# Designing a minibinder against a mycobacterial DUF3846 protein

A tryptophan, set in a helix and offering its broad indole ring to a partner, is the most distinctive residue of this site. The target was a DUF3846 domain-containing protein from Mycobacteriaceae, possibly one domain of the full protein, and the binder was a helical miniprotein of 88 residues. All structures and outcomes here were computed by a structure prediction model, and real binding may differ.

Target sequence: MSLVKALVLTPYDQQLPNLPIVTIDTDNGGLRAIVGGWLEHIYGELGGDEVTVIVNEEGLKWGLPPNRLASSLIRELAPPEQSNLIGTAVVVGLKDDEYIDVTDQVIEWYRSVSQQ

Starting binder: MEKLLELLGENMKNEKELNKLIEELKKEMEEAKKSGKSLKDFVEEKFTKKEMEEFKEIYKKNKNELIQKITNFAAIDTIVYYIDEALQ

Here is the predicted structure of the unmutated complex.
């Protein structure tokens, strides 16, 4: 059991009453339950902190909708990633190849782009 | 379809039955895609306009709980995306 706080970015991104941060169990299929399939990772740094953005590897096969916020986030990373992400995305931090809670830098980014 | 909306609106009291209905819905989406149907067309055929609006409101109120409790959140998130497009 590895409980991790994650920021969940969704293609339907209208302003919601709650910040989309949830605690997930990364050892028992919690990531797959959110993204809906096999995991694909995009890695980078934001403000010196390691970040990974996790999506469904087969999203194109299913015609999953574009994810504007997740695509925007990966362009902010170092190194910047120009891909257009699709489907539900999960954002967590990394330390020593282990998932850790989503970082404050990512949360602040989210607040700035969602104006919440 | 009425039963799915009822279960979603009841704070997911019966998670096993809810997840079963979600998997059935995902299977229908897969079959629609195989036949060449867009997912927007799928939701327009599957839901009345009233059901689409109700689905969207339930999603907005319960998003974080849905993320925590259902075994395929992406399926619901995808449906609500295409519902919103259809309601435009």
């Amino acid at each position: 059991m590895s409980l991790v706080k994650a920021l969940v970015l969704t293609p339907y991104d209208q302003q919601l009453p709650n910040l989309p941060i949830v605690t997930i169990d990364t050892d028992n299929g919690g990531l797959r339950a959110i993204v809906g399939g096999w995991l694909e990772h995009i890695y980078g740094e934001l403000g010196g902190d390691e970040v990974t953005v996790i999506v469904n590897e087969e999203g194109l096969k299913w015609g999953l909708p574009p994810n504007r916020l997740a695509s925007s986030l990966i362009r902010e990373l170092a190194p910047p990633e120009q891909s257009n992400l699709i489907g539900t995305a999960v954002v967590v931090g990394l330390k020593d190849d282990e998932y850790i809670d989503v970082t404050d830098q990512v949360i602040e980014w989210y607040r700035s782009v969602s104006q919440q | 379809m009425e039963k799915l909306l009822e279960l979603l609106g009841e704070n997911m009291k019966n998670e096993k039955e809810l997840n079963k209905l979600i998997e059935e819905l995902k299977k229908e989406m897969e079959e629609a895609k195989k036949s060449g149907k867009s997912l927007k067309d799928f939701v327009e055929e599957k839901f009345t306009k009233k059901e689409m609006e109700e689905f969207k409101e339930i999603y907005k109120k319960n998003k974080n709980e849905l993320i925590q409790k259902i075994t395929n959140f992406a399926a619901i998130d995808t449906i609500v995306y295409y519902i919103d497009e259809a309601l435009q």

At the start, binder helix 2 touched the target's Trp62. Helix 4 ran from the target's Tyr12 loop to the strand bearing Val22, while helix 5 reached from target Ala33 and Ile34 to Pro65 and Pro66. Each mutant was built on the best design so far and compared with it.

## 1. Positions 81 and 82

Changing tyrosine 81 to methionine and tyrosine 82 to glutamine was predicted to be strongly deleterious. In binder helix 5, Tyr81 had lain against target Pro11, Tyr12, Pro65 and Pro66, while Tyr82 touched Pro65 and hydrogen-bonded to the Gly63 backbone. The mutant could not be placed reliably on the target. Aromatic rings stack well on prolines, and flexible chains were probably poor replacements.

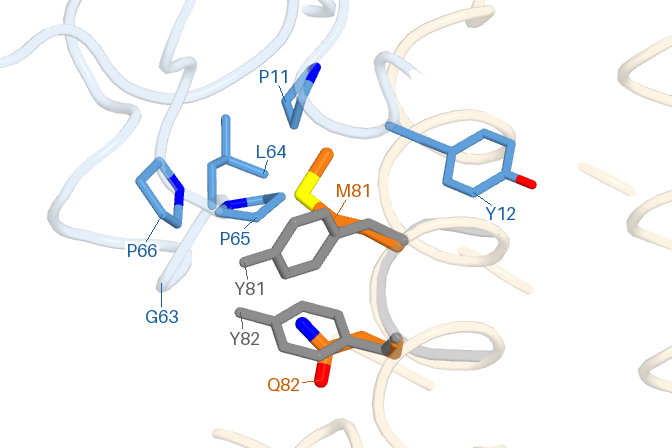
Tyrosine 81 to methionine and tyrosine 82 to glutamine, laid onto the earlier pose near target Pro11, Tyr12, Pro65 and Pro66, with old side chains gray, new ones orange and target residues blue. The close-ups each come from a single predicted structure, whose polar contacts are dashed; the text goes by what most predictions agree on, which may be fewer bonds.

## 2. Positions 39 and 67

Leucine 39 to serine, with isoleucine 67 to phenylalanine, carried a large predicted penalty. Binder Leu39, in helix 3, had only grazed the target, and serine made no lasting contact. In helix 4, the larger Phe67 kept target Val8 and Val22 but traded Ile34 for Thr10 and Pro20. Binder Lys63 and Asn64 lost their hydrogen bonds, though Asp77 gained some, suggesting that the ring shifted the interface.

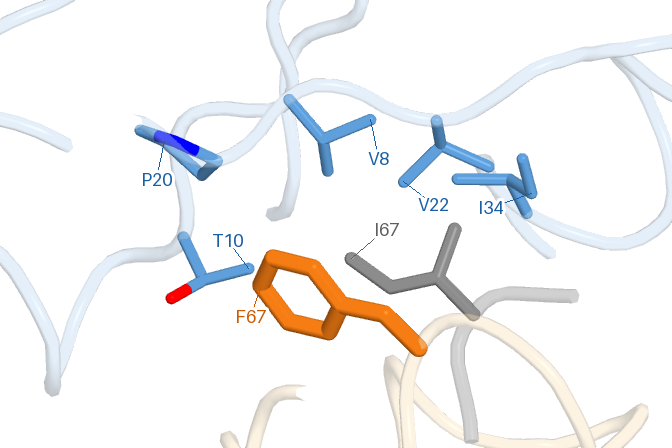
Isoleucine 67 to phenylalanine among target Val8, Thr10, Pro20, Val22 and Ile34.

## 3. Positions 30, 73 and 80

Glutamate 30 to aspartate, phenylalanine 73 to serine and valine 80 to arginine were together predicted to be highly deleterious. No dependable complex emerged. Binder Glu30 had touched target Trp62, and Val80 had touched Tyr12. Phe73, in helix 5, had packed against target Thr10, Ile34 and Thr88, so serine plausibly left a cavity, although that substitution was not isolated.

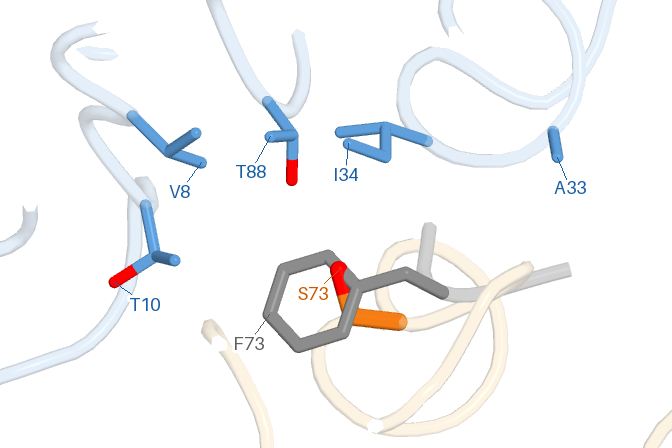
Phenylalanine 73 to serine beside target Val8, Thr10, Ala33, Ile34 and Thr88.

## 4. Positions 33, 73 and 77

A mutant combining lysine 33 to tyrosine, phenylalanine 73 to methionine and aspartate 77 to threonine fared far worse in the prediction. Binder Tyr33 added target Gly63 to the existing Trp62 contact, and Thr77 preserved the hydrogen bond to target Thr88. Met73, however, only brushed target Ala33 and Ile34, and the backbone hydrogen bonds from binder positions 73 and 74 disappeared. Loosening at this end of helix 5 was the likeliest cause.

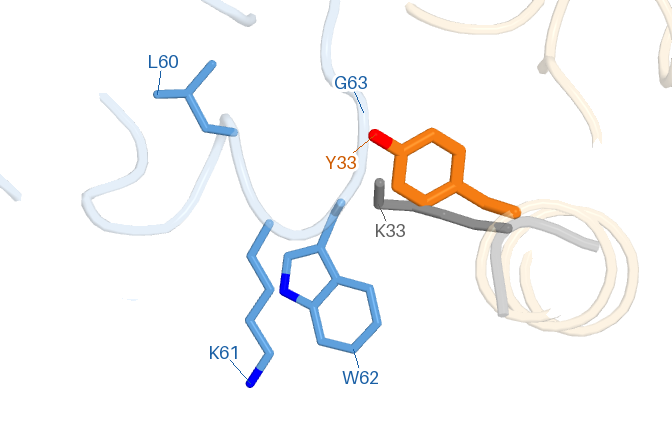
Lysine 33 to tyrosine near target Leu60, Lys61, Trp62 and Gly63.

## 5. Positions 59, 78 and 81

Substituting tyrosine 59 to methionine, threonine 78 to glutamate and tyrosine 81 to arginine was expected to be severely deleterious. The binder's position became uncertain. Its Tyr59 had rested on target Tyr12, Thr78 on Leu64 and Pro65, and Tyr81 on the proline-rich surface. Two charged side chains probably suited this largely nonpolar patch poorly.

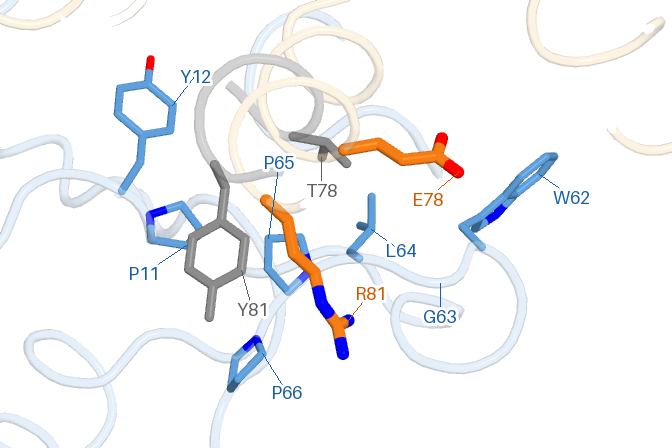
Tyrosine 81 to arginine and threonine 78 to glutamate near target Pro11, Tyr12, Leu64, Pro65 and Pro66.

## 6. Positions 59, 60 and 72

Tyrosine 59 to phenylalanine, lysine 60 to tryptophan and asparagine 72 to leucine gave a strongly deleterious prediction. Binder Phe59 still met target Tyr12, Trp60 spread along the loop from Tyr12 to Leu16, and Leu72 remained marginal. Elsewhere, binder Ala74 lost its hold on target Ile34 and Val35, and Gln68 its bond to the Thr23 backbone. Extra contact at one edge may have displaced the other.

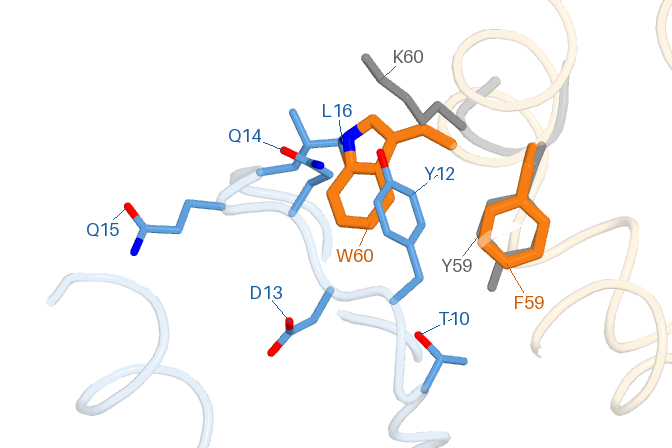
Lysine 60 to tryptophan and tyrosine 59 to phenylalanine along the target loop from Tyr12 to Leu16.

## 7. Positions 59 and 67

With tyrosine 59 to asparagine and isoleucine 67 to lysine, the predicted effect was heavily deleterious. No trustworthy binding arrangement was found. Binder Ile67 had nestled among target Val8, Val22 and Ile34, where burying a charge would likely be costly. Asn59 also lacked the ring that had met target Tyr12.

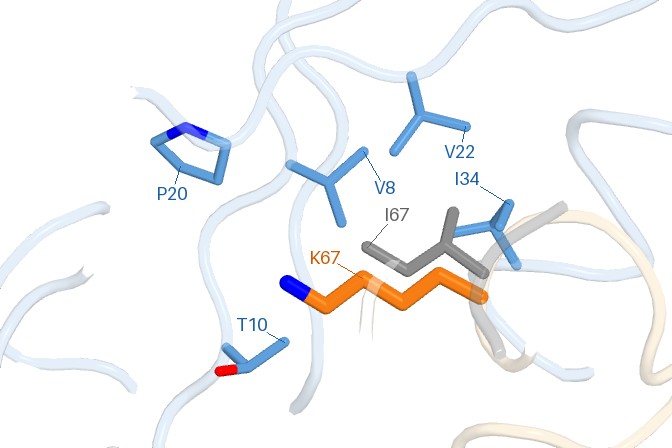
Isoleucine 67 to lysine facing target Val8, Val22 and Ile34.

## 8. Positions 64 and 82

Asparagine 64 to aspartate, paired with tyrosine 82 to asparagine, was predicted to be very deleterious. The model could not settle on a complex. In binder helix 4, Asn64 had hydrogen-bonded to the backbone of target Leu19, and aspartate cannot act as a donor in the way an amide can. Asn82 was also probably too short to reach target Gly63 as tyrosine had.

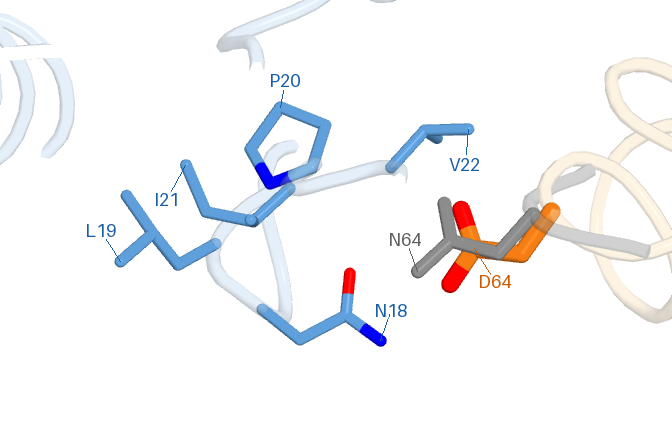
Asparagine 64 to aspartate beside the target segment from Asn18 to Val22.

## 9. Positions 33, 74 and 82

Introducing lysine 33 to glutamate, alanine 74 to proline and tyrosine 82 to tryptophan caused a steep predicted decline. The docking was again unreliable. Binder Ala74 had made a backbone hydrogen bond with target Ile34, and proline lacks the amide hydrogen to donate one. The other substitutions altered side chains facing target Trp62 and Pro65 and may have contributed.

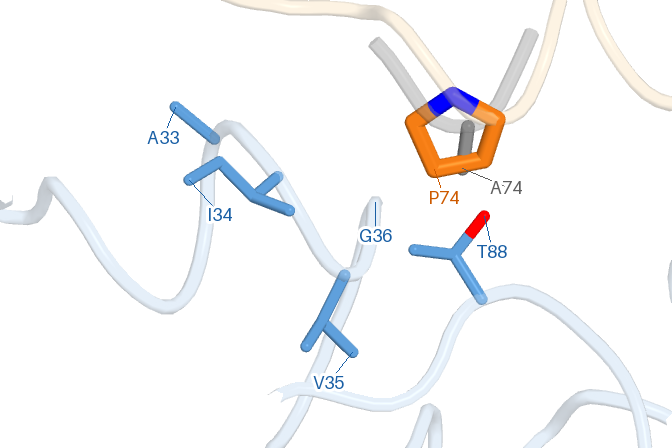
Alanine 74 to proline near target Ala33, Ile34, Val35 and Gly36.

## 10. Positions 82 and 84

The pairing of tyrosine 82 to tryptophan with aspartate 84 to lysine was modelled as sharply deleterious. It yielded no convincing placement. Tryptophan kept binder position 82 aromatic but added bulk and removed the hydroxyl, while Lys84 reversed a charge beside target Tyr12. Every replacement of Tyr82 so far had accompanied a large loss, hinting at a specific fit, though none came alone.

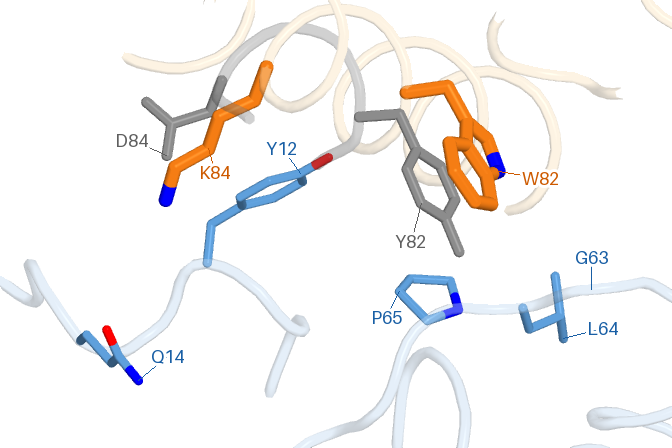
Tyrosine 82 to tryptophan and aspartate 84 to lysine near target Tyr12, Gly63 and Pro65.

## 11. Positions 30 and 33

Glutamate 30 to lysine and lysine 33 to tyrosine were jointly predicted to be beneficial. In binder helix 2, Lys30 stayed on target Trp62, while Tyr33 covered Lys61, Trp62 and Gly63. Binder Lys26 and Met29 also reached Trp62, and Leu39 settled against Gly63. Lysine chains and aromatic rings both sit well on an indole, so fuller coverage probably helped. The result also suggested that Tyr33 had not been the problem in mutant 4. This became the best design so far, and both substitutions were carried forward.

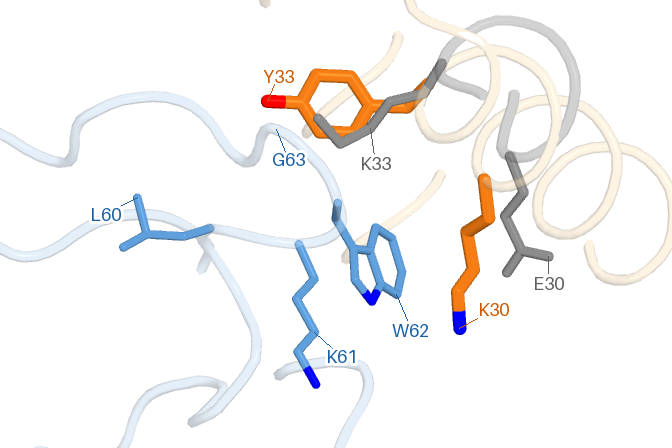
Lysine 33 to tyrosine and glutamate 30 to lysine around target Lys61, Trp62 and Gly63.

## 12. Positions 33 and 68

Tyrosine 33 to phenylalanine, alongside glutamine 68 to phenylalanine, was predicted to be deleterious. Binder Phe33 touched the same target residues as tyrosine. Phe68, in helix 4, gave up the hydrogen bond to the target's Thr23 backbone and only skimmed the strand. A greasy ring left with little to pack against may have been unfavorable.

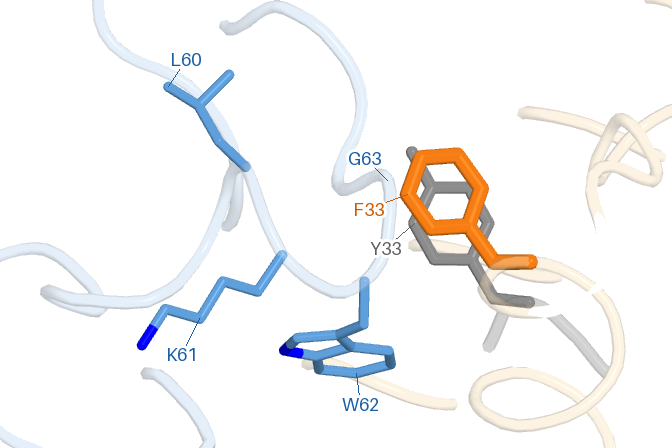
Tyrosine 33 to phenylalanine beside target Lys61, Trp62 and Gly63.

## 13. Positions 33, 74 and 76

For tyrosine 33 to isoleucine, alanine 74 to serine and isoleucine 76 to leucine, the prediction was deleterious. Binder Ser74 added a hydrogen bond to the backbone of target Val35, and position 76 stayed clear of the target. Ile33, however, scarcely reached target Trp62 and Gly63, and binder Met29 and Leu39 lost their contacts there. Thinner coverage of the tryptophan probably outweighed the new bond.

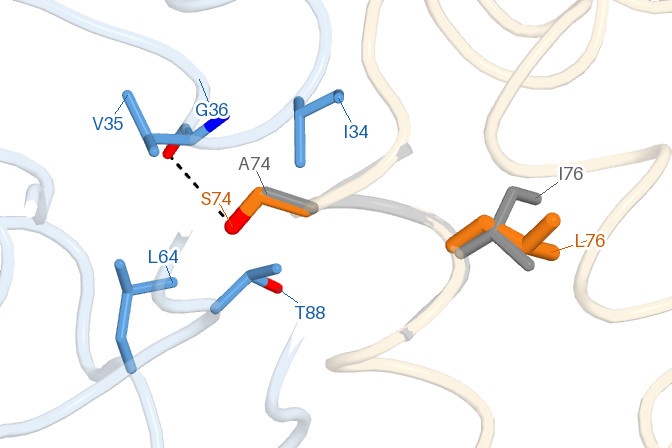
Alanine 74 to serine and isoleucine 76 to leucine, shown with target Ile34, Val35, Leu64 and Thr88.

## 14. Positions 77 and 84

Aspartate 77 to methionine and aspartate 84 to tyrosine were predicted to be strongly deleterious in combination. The complex was no longer well defined. In binder helix 5, Asp77 had touched target Thr10 and hydrogen-bonded to Thr88, a polar role that methionine fills poorly. Tyr84 may also have crowded target Tyr12.

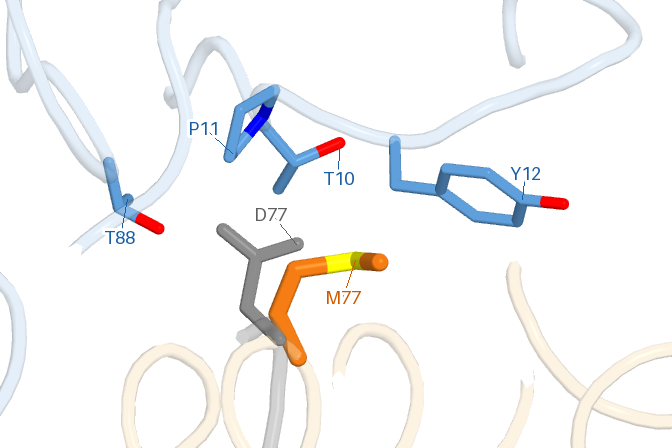
Aspartate 77 to methionine near target Thr10, Pro11, Tyr12 and Thr88.

## 15. Positions 30 and 60

Lysine 30 to phenylalanine with lysine 60 to serine was predicted to be neutral. Binder Phe30 still lay on target Trp62, while Ser60 largely withdrew from Tyr12. Binder Tyr33 gained a hydrogen bond to the target's Leu60 backbone, but some nearby packing was lost. Neither lysine seemed essential, although opposing effects could have cancelled. The substitutions were not kept.

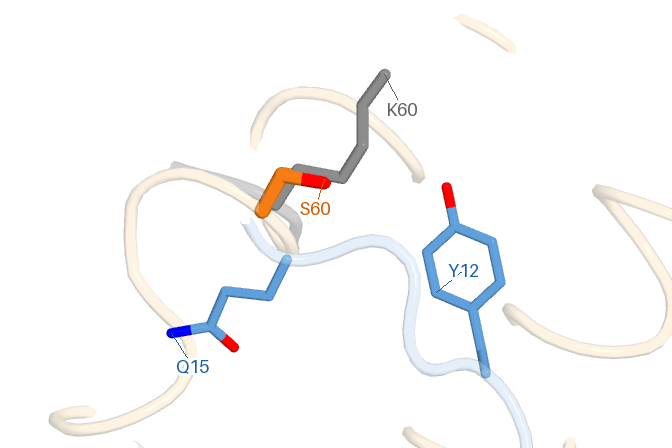
Lysine 60 to serine near target Tyr12 and Gln15.

## 16. Positions 68, 71 and 79

Glutamine 68 to glutamate, threonine 71 to asparagine and isoleucine 79 to alanine made a mutant predicted to be beneficial. Binder Glu68 packed against target Val22 without the Thr23 hydrogen bond, so that bond appeared dispensable. Asn71 only grazed the target, Ala79 made no steady contact, and binder Met29 left target Trp62. Binder Asn72 gained a backbone hydrogen bond with target Ala33, perhaps because the loop before helix 5 sat better. The contacts did not reveal which substitution mattered, and all three were kept.

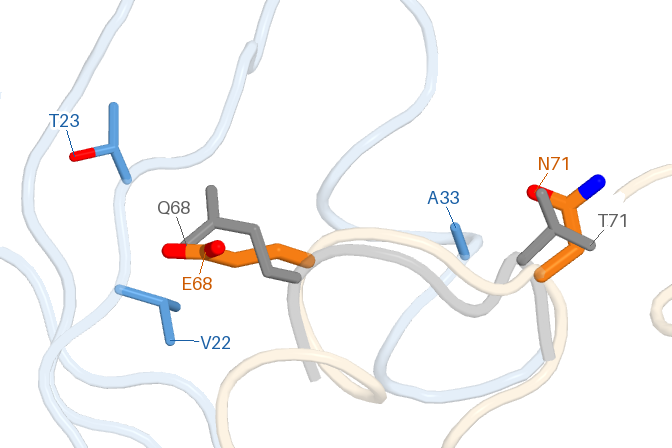
Glutamine 68 to glutamate and threonine 71 to asparagine near target Val22, Thr23 and Ala33.

## What the target wants from a binder

Mutant 16 was the best design overall, carrying Lys30, Tyr33, Glu68, Asn71 and Ala79. It was predicted to be far better than the start, with a confidently modelled interface.

Final binder: MEKLLELLGENMKNEKELNKLIEELKKEMKEAYKSGKSLKDFVEEKFTKKEMEEFKEIYKKNKNELIEKINNFAAIDTAVYYIDEALQ

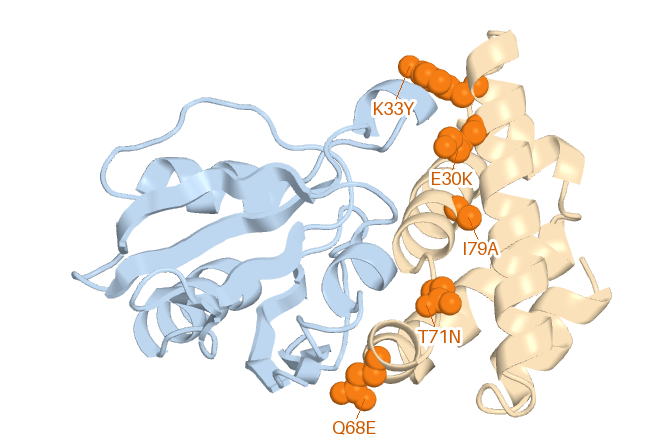
The whole final complex, with the target pale blue, the binder pale orange and side chains that differ from the start as orange spheres.

Because substitutions always came in groups, the preferences at single positions were inferences. The predictions favored a nonpolar center, with binder Ile67 against target Val8, Val22 and Ile34, and binder Phe73 against Thr10, Ile34 and Thr88. Beside it, they favored backbone hydrogen bonds from binder positions 72 to 74 to target Ala33 and Ile34, and a small polar residue at 77 for target Thr88.

Around that center, the predictions favored binder Tyr81 and Tyr82 on the target's prolines, an aromatic residue at 59 beside target Tyr12, and coverage of target Trp62 by a ring at 33 and lysine or phenylalanine at 30. They disfavored designs with charge at binder positions 67, 78 or 81, added bulk at 60, 67 or 68, proline at 74, or the loss of a ring at 73, 81 or 82.